Scientist: The target is a DUF1579 domain-containing protein from an Elusimicrobiota bacterium, or possibly one domain of it.

Its sequence is: MIPISHTFLLRPGLWRAQGRVFDSEHQPRIAHGEIFVEHEALQWALRGSFEIGDLSPRLEATCAVAPFRGGTAARWSLSHPAWGALEGTFDFAGRRIFSGFRSADGSRSGVQTLTQKDGRAYLAEGELRRGRVVAWSWALALRWGGLRSVR

The starting design, a 63-residue minibinder, is: MTELEEYKMLRDLFRAYLEKLKREYRRLKEEGDEEEARDAEDLIEYYERVLKKIERKIEELAR

The two are predicted to dock like this:
């Protein structure tokens, strides 16, 4: 069961992401993005759109979340335009959300930790590996921007 | 787990979150935090709509 103390996944609408992404040579790129959270019955959607440095086109992907797995975890899956099919979990402990994930063939794996700063904000830090090589790492501030549809 | 059982779990989660939002709304109004109170009110309205849909689905599945 997802703890109600956490707001990511539960607050619908727009979450803004800002920060840095690092490549395998540790070169930083400024990243800006948005994640739109929707609750569709038993499967939730996280629709992401990110600009990373001068990379074109924007990286767009939708993560499907199955919120019930028994206990405190949720499952997710994503077809990423650059990294292919990924599957992972959201595991909740204290003020943190942990996510371990991997590609279907096991060639890519990664971790992400979201640390809650307050009800509107998280710091997301993570990395993606190909084998022993860190291909990407990131540190992104996430902030909930409210519901935009009815004001 | 059956579809009915999953919807009931979803209902219980969203009911708990809605009650938390209502407590936050009352506190924010008392403290004069009008912008945050408006955001909480928007979330309350959202969850009330979503819960109505879930509760109807539970009734349908229980027939």
């Amino acid at each position: 069961m997802i703890p109600i103390s956490h707001t990511f996944l539960l607050r619908p609408g727009l979450w803004r992401a800002q920060g840095r992404v690092f490549d395998s040579e540790h070169q930083p790129r400024i990243a800006h993005g948005e994640i739109f959270v929707e609750h569709e019955a038993l499967q939730w959607a996280l629709r992401g759109s990110f600009e990373i440095g001068d990379l074109s086109p924007r990286l767009e992907a939708t993560c499907a979340v199955a919120p019930f797995r028994g206990g405190t975890a949720a499952r997710w899956s994503l077809s990423h335009p650059a990294w292919g099919a990924l599957e992972g979990t959201f595991d909740f402990a204290g003020r943190r959300i942990f996510s371990g994930f991997r590609s279907a063939d096991g060639s890519r794996s990664g971790v992400q930790t979201l640390t809650q700063k307050d009800g509107r904000a998280y710091l997301a830090e993570g990395e993606l590996r190909r084998g022993r090589v860190v291909a990407w790492s990131w540190a992104l501030a996430l902030r909930w921007g409210g519901l935009r549809s009815v004001r | 787990m059956t579809e009915l059982e999953e919807y009931k779990m979803l209902r219980d989660l969203f009911r708990a979150y809605l009650e938390k939002l209502k407590r936050e709304y009352r506190r924010l109004k008392e403290e004069g935090d009008e912008e945050e109170a408006r955001d909480a009110e928007d979330l309350i309205e959202y969850y009330e709509r979503v819960l109505k849909k879930i509760e109807r689905k539970i009734e349908e599945l229980a027939r």

What is the site like?

Colleague: It combines strands and loops. The target's strands supply H39, W44 and W144, while its loops add nonpolar residues such as I4, P12, L42 and F68, along with several arginines. Two binder helices lie against this surface. The structures and effects we discuss are a model's predictions, plausible but untested by experiment.

Scientist: What happens with Y46E, in the binder's second helix?

Colleague: That variant is far less likely to bind, by the model. Y46 rests against the target's P12 and H39 and hydrogen bonds to the histidine. With glutamate, the binder has no reliable placement. A shorter, charged side chain probably cannot replace the ring's packing surface, and the starting design stands.

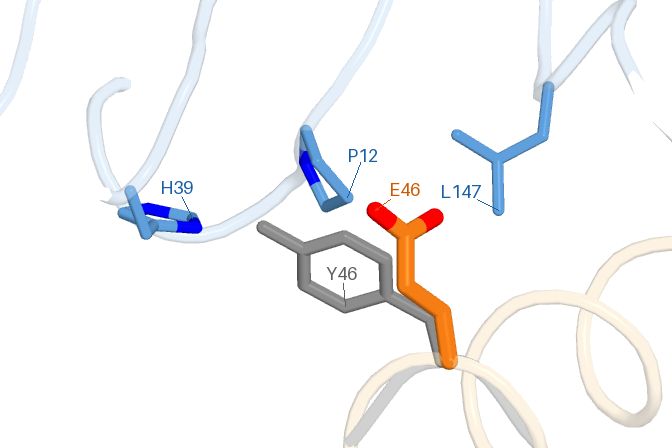
Y46E laid onto the earlier pose, with the old side chain gray, the new one orange and target residues P12, H39 and L147 blue. Dashes in these pictures mark polar contacts in a single prediction; the text goes by what most predictions agree on, which may be fewer bonds.

Scientist: And D39M, on the same helix?

Colleague: The predicted effect is strongly negative. The binder's D39 forms a salt bridge with target R120 and lies against target W144. Methionine has no charge to pair with the arginine, which may be why no dependable complex emerges.

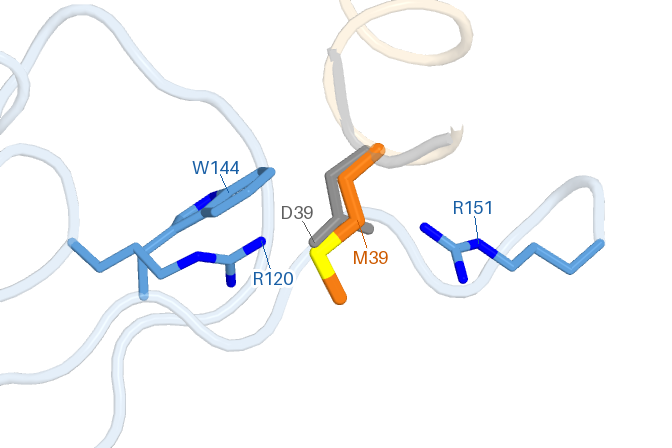
D39M overlaid on the earlier pose, near target R120, W144 and R151.

Scientist: How does F14W fare in the first helix?

Colleague: It is inferior by the score. F14 sits against the target's H39 and W44, and tryptophan keeps both while also reaching target L10. The contacts alone don't explain the decline, though the larger ring may fit less comfortably.

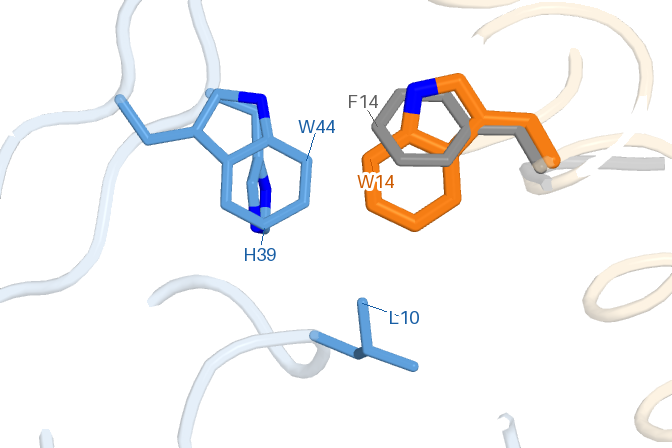
F14W with target L10, H39 and W44.

Scientist: What about K20Q, further along that helix?

Colleague: It is predicted to be beneficial, and this variant becomes the best design so far. Lysine and glutamine both touch target I4 and hydrogen bond to its backbone, so the contacts offer no clear reason. Perhaps a neutral amide is easier to hold beside a nonpolar residue than a charge is.

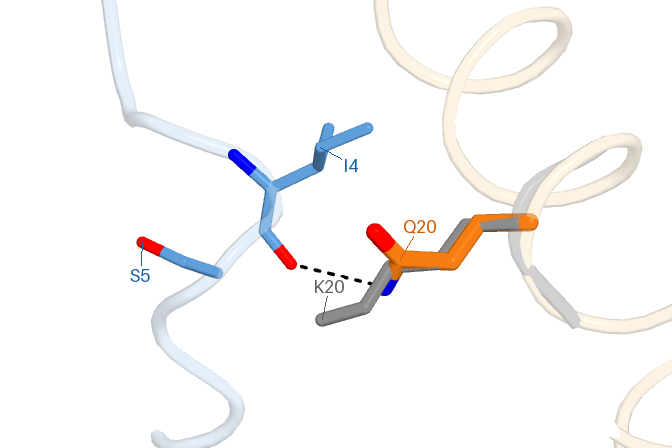
K20Q beside target I4 and S5.

Scientist: With K20Q carried forward, what does E41L do in the second helix?

Colleague: This mutation is predicted to be neutral. Neither glutamate nor leucine makes lasting contact with the target, so the added nonpolar surface apparently has nothing to meet. E41 stays.

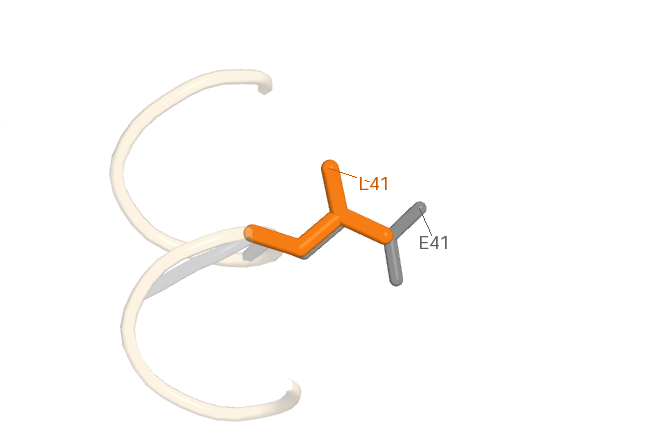
E41L, with no target residue near enough to show.

Scientist: What is the result for D39L?

Colleague: It is computed to be highly unfavorable, and the binder's position becomes uncertain. Leucine branches much as aspartate does but cannot form the salt bridge to target R120, suggesting that shape alone is not enough here.

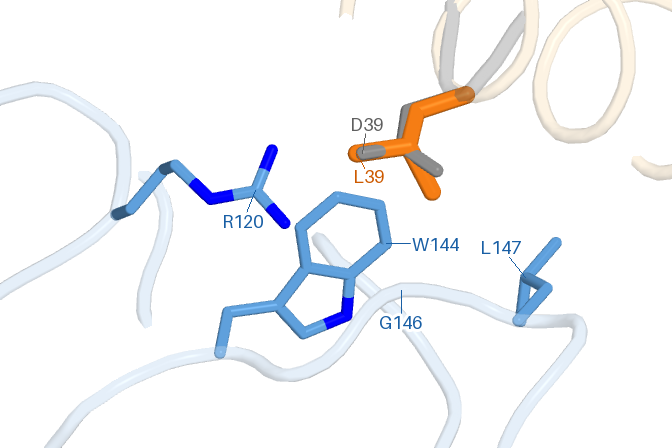
D39L laid onto the earlier pose, with target R120, W144, G146 and L147.

Scientist: And M9I, in the first helix?

Colleague: The predicted effect is negative. Methionine leans on target F68, and isoleucine touches both that ring and the target's M1. Elsewhere, binder Y46 gains a hydrogen bond to the backbone of target H39, but binder E36 loses a salt bridge to target R120. The stiffer, branched side chain may alter how the helices settle.

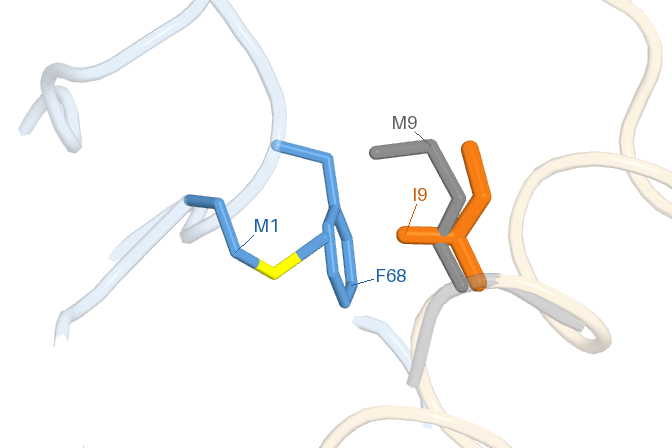
M9I next to target M1 and F68.

Scientist: How does Q20F compare with the best design so far?

Colleague: By the model, it is less likely to bind. Phenylalanine still meets target I4, but its ring cannot hydrogen bond to the backbone as lysine and glutamine do. Binder A16 also loses touch with I4, and binder Y7 with target A41. These losses seem to outweigh a new hydrogen bond from binder Y46 to the backbone of target H39, so Q20 stays.

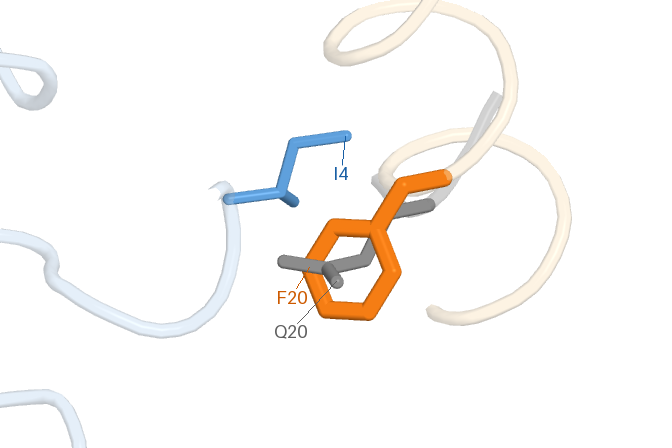
Q20F against target I4.

Scientist: What comes of F14R?

Colleague: It is predicted to be severely deleterious. Where phenylalanine packs against target H39 and W44, arginine only grazes these and nearby residues, and the binder shifts. Binder Y17 and Y46 pick up contacts, but the binder's L10 and L13 both leave W44, and its L10 also leaves target F68. A charge seems to disrupt this nonpolar cluster.

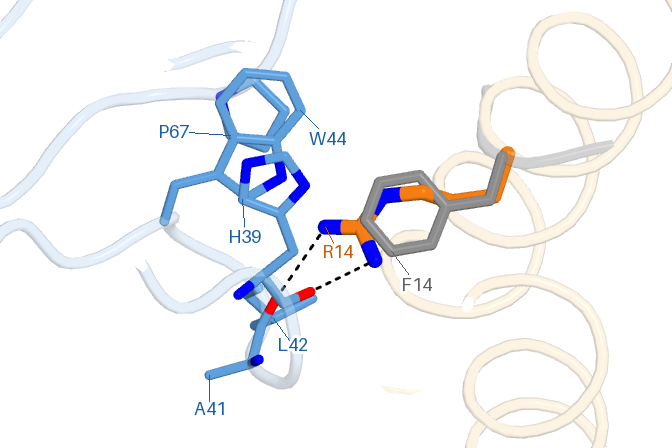
F14R with the old binder laid onto the new pose, among target H39, A41, L42, W44 and P67.

Scientist: And L43Q, in the second helix?

Colleague: That variant is far inferior by the score. L43 nestles among the target's R11, P12, W144 and L147, whereas glutamine yields no trustworthy arrangement. Burying an amide in this largely nonpolar spot would probably cost it hydrogen bonds to water with little in return.

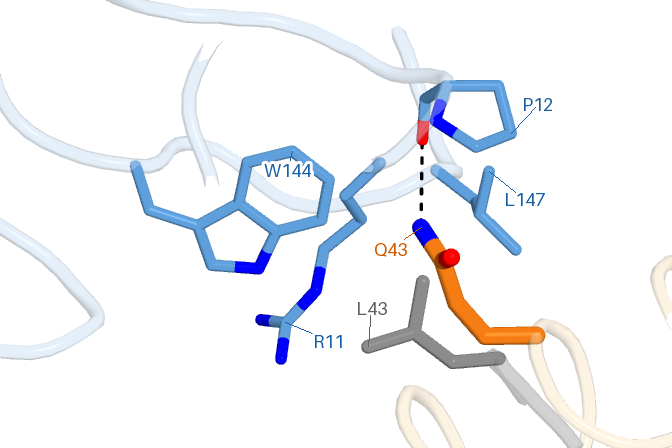
L43Q among target R11, P12, W144 and L147.

Scientist: What does F14A do?

Colleague: It has a large negative predicted effect. Alanine loses the ring's contacts with target H39 and W44 and makes no stable ones of its own. Binder Y46 also gives up its hydrogen bond to H39, although binder Y47 now engages that histidine. Taken with tryptophan and arginine, this suggests a space suited to a medium-sized nonpolar ring.

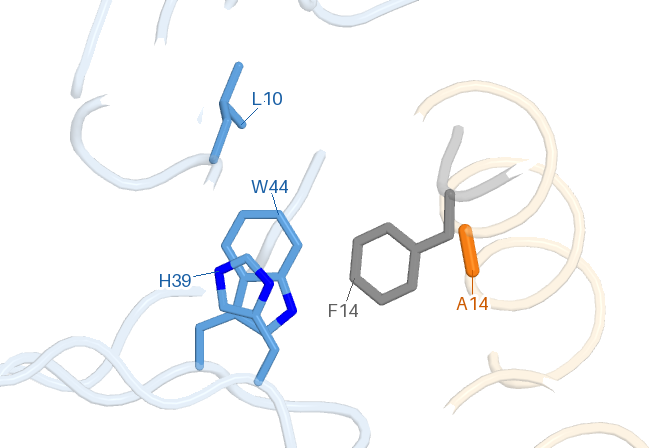
F14A facing target L10, H39 and W44.

Scientist: How about D39H?

Colleague: The model makes this variant much less likely to bind, with no convincing placement on the target. Histidine is polar but not negative, so it cannot reproduce aspartate's salt bridge with target R120. Methionine, leucine and histidine all lack that charge and are all bulkier, so either property could contribute.

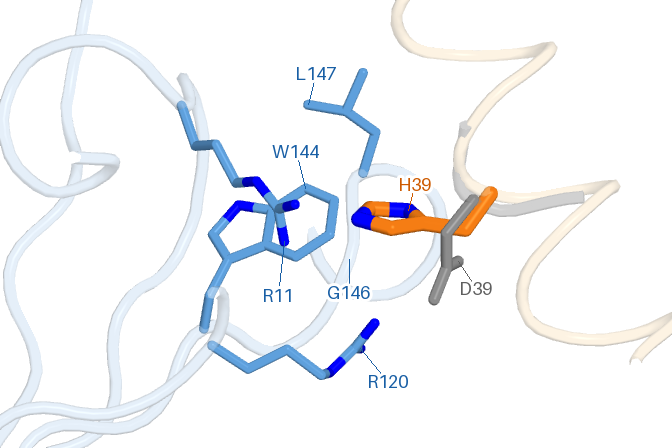
D39H overlaid on the earlier pose, near target R11, R120, W144, G146 and L147.

Scientist: What happens with E6H, near the start of the first helix?

Colleague: It is computed to be unfavorable. In the best design so far, E6 touches target L42 and forms a salt bridge with target R69. Histidine keeps L42, packs against target F68 and R69, and hydrogen bonds to R69 and the F68 backbone. Other contacts appear nearby, yet binder L10 loses F68, binder L13 loses target W44, and binder E36 loses its salt bridge to target R120. The new contacts apparently don't repay the lost charge pairs and packing.

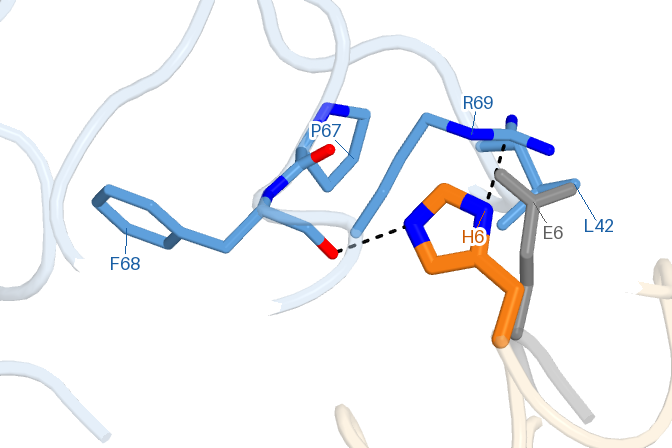
E6H with target L42, P67, F68 and R69.

Scientist: And V50M, in the second helix?

Colleague: This variant is more likely to bind, by the model. Valine has no consistent contact with the target, while the longer, flexible methionine reaches target H39. That extra packing plausibly explains the gain, and V50M joins K20Q in the best design so far.

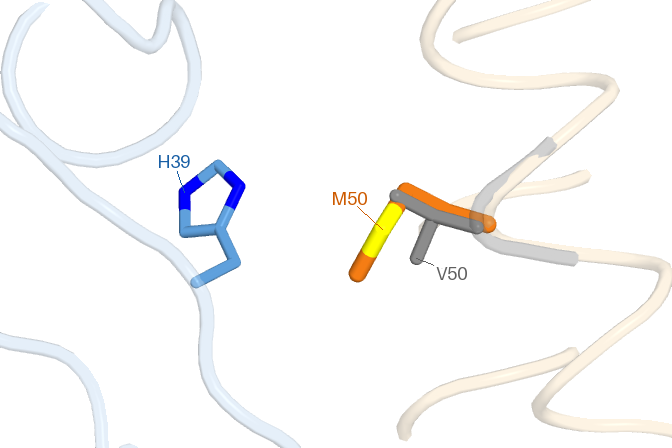
V50M beside target H39.

Scientist: On that background, what does L43V do?

Colleague: It is predicted to be strongly deleterious. Valine keeps leucine's contacts with target P12 and W144 but no longer reaches target R11 or L147. Binder D42 also loses a salt bridge to target R148. Binder R38 no longer sits close to that like charge, and binder Y46 engages target H39 more, but neither compensates. With the glutamine result, this suggests that the position needs reach as well as nonpolar character.

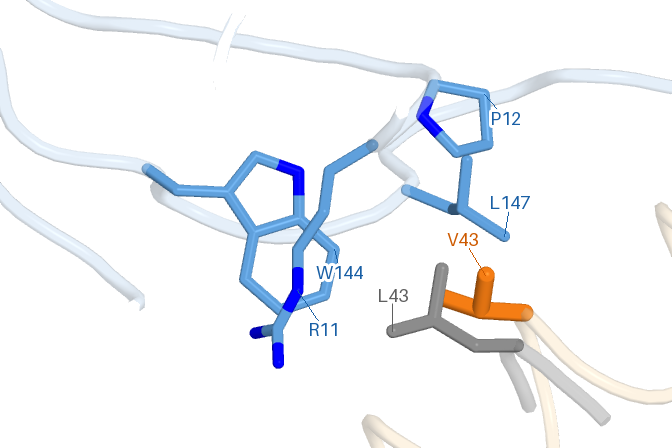
L43V among target R11, P12, W144 and L147.

Scientist: What about E36D, earlier in that helix?

Colleague: It is about level by the score. In the best design so far, E36 only brushes target R120, while aspartate forms a salt bridge with it. Binder D39 already pairs with that arginine, so a second partner may add little. The mutation is not kept.

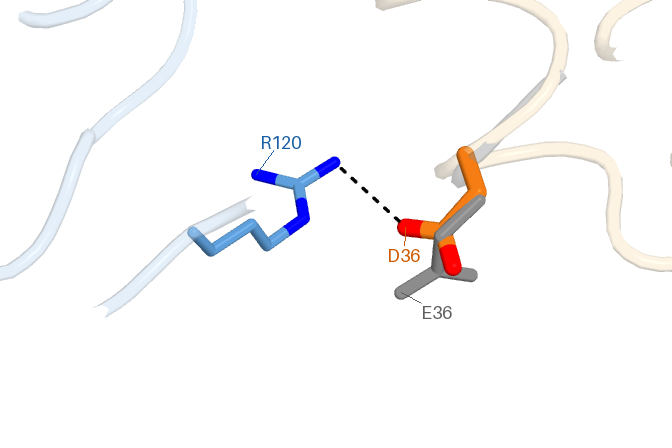
E36D next to target R120.

Scientist: And Y17V, in the first helix?

Colleague: The predicted effect is neutral. Y17 lies against the target's I4 and L10 and hydrogen bonds to target R11. Valine retains only I4, and binder Q20 loses its hydrogen bond to that residue's backbone. The contacts don't explain why this costs so little, but it cautions against treating either hydrogen bond as essential. Y17 stays.

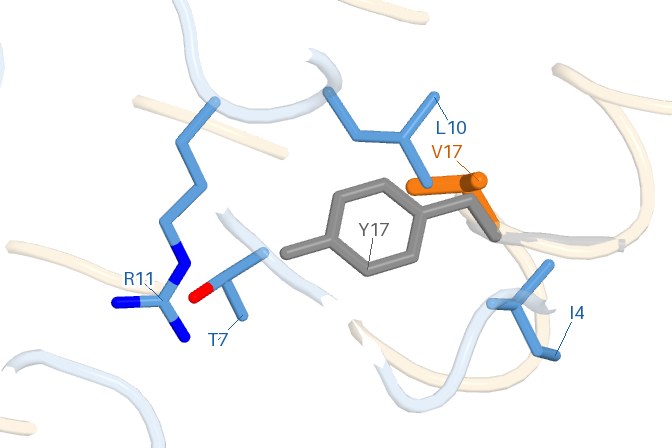
Y17V with target I4, T7, L10 and R11.

Scientist: Which design is best overall?

Colleague: The one carrying K20Q and V50M. It is far superior to the start by the score, and its interface is predicted with confidence.

Its sequence is: MTELEEYKMLRDLFRAYLEQLKREYRRLKEEGDEEEARDAEDLIEYYERMLKKIERKIEELAR

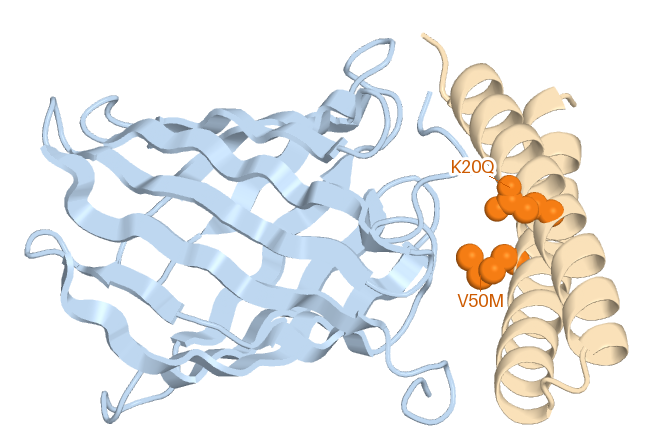
The final complex, with the target pale blue, the binder pale orange and the side chains from K20Q and V50M as orange spheres.

Scientist: So what does this target want from a binder?

Colleague: The predictions favor keeping four binder anchors: a phenylalanine-sized ring at 14 against target H39 and W44, aspartate at 39 for target R120, leucine at 43 between target P12, W144 and L147, and tyrosine at 46 by target P12 and H39. Around these, they favor a neutral hydrogen-bonding side chain at binder position 20, flexible methionines at 9 and 50, and glutamate at 6 facing target R69. Binder positions 17, 36 and 41 each tolerate the one mutation tried.

They disfavor charge at binder positions 14 and 46, a polar or shorter side chain at 43, shrinking or enlarging the ring at 14, and replacing the acid at 39. Added contacts do not guarantee a predicted gain, especially when existing packing or salt bridges are lost along the way.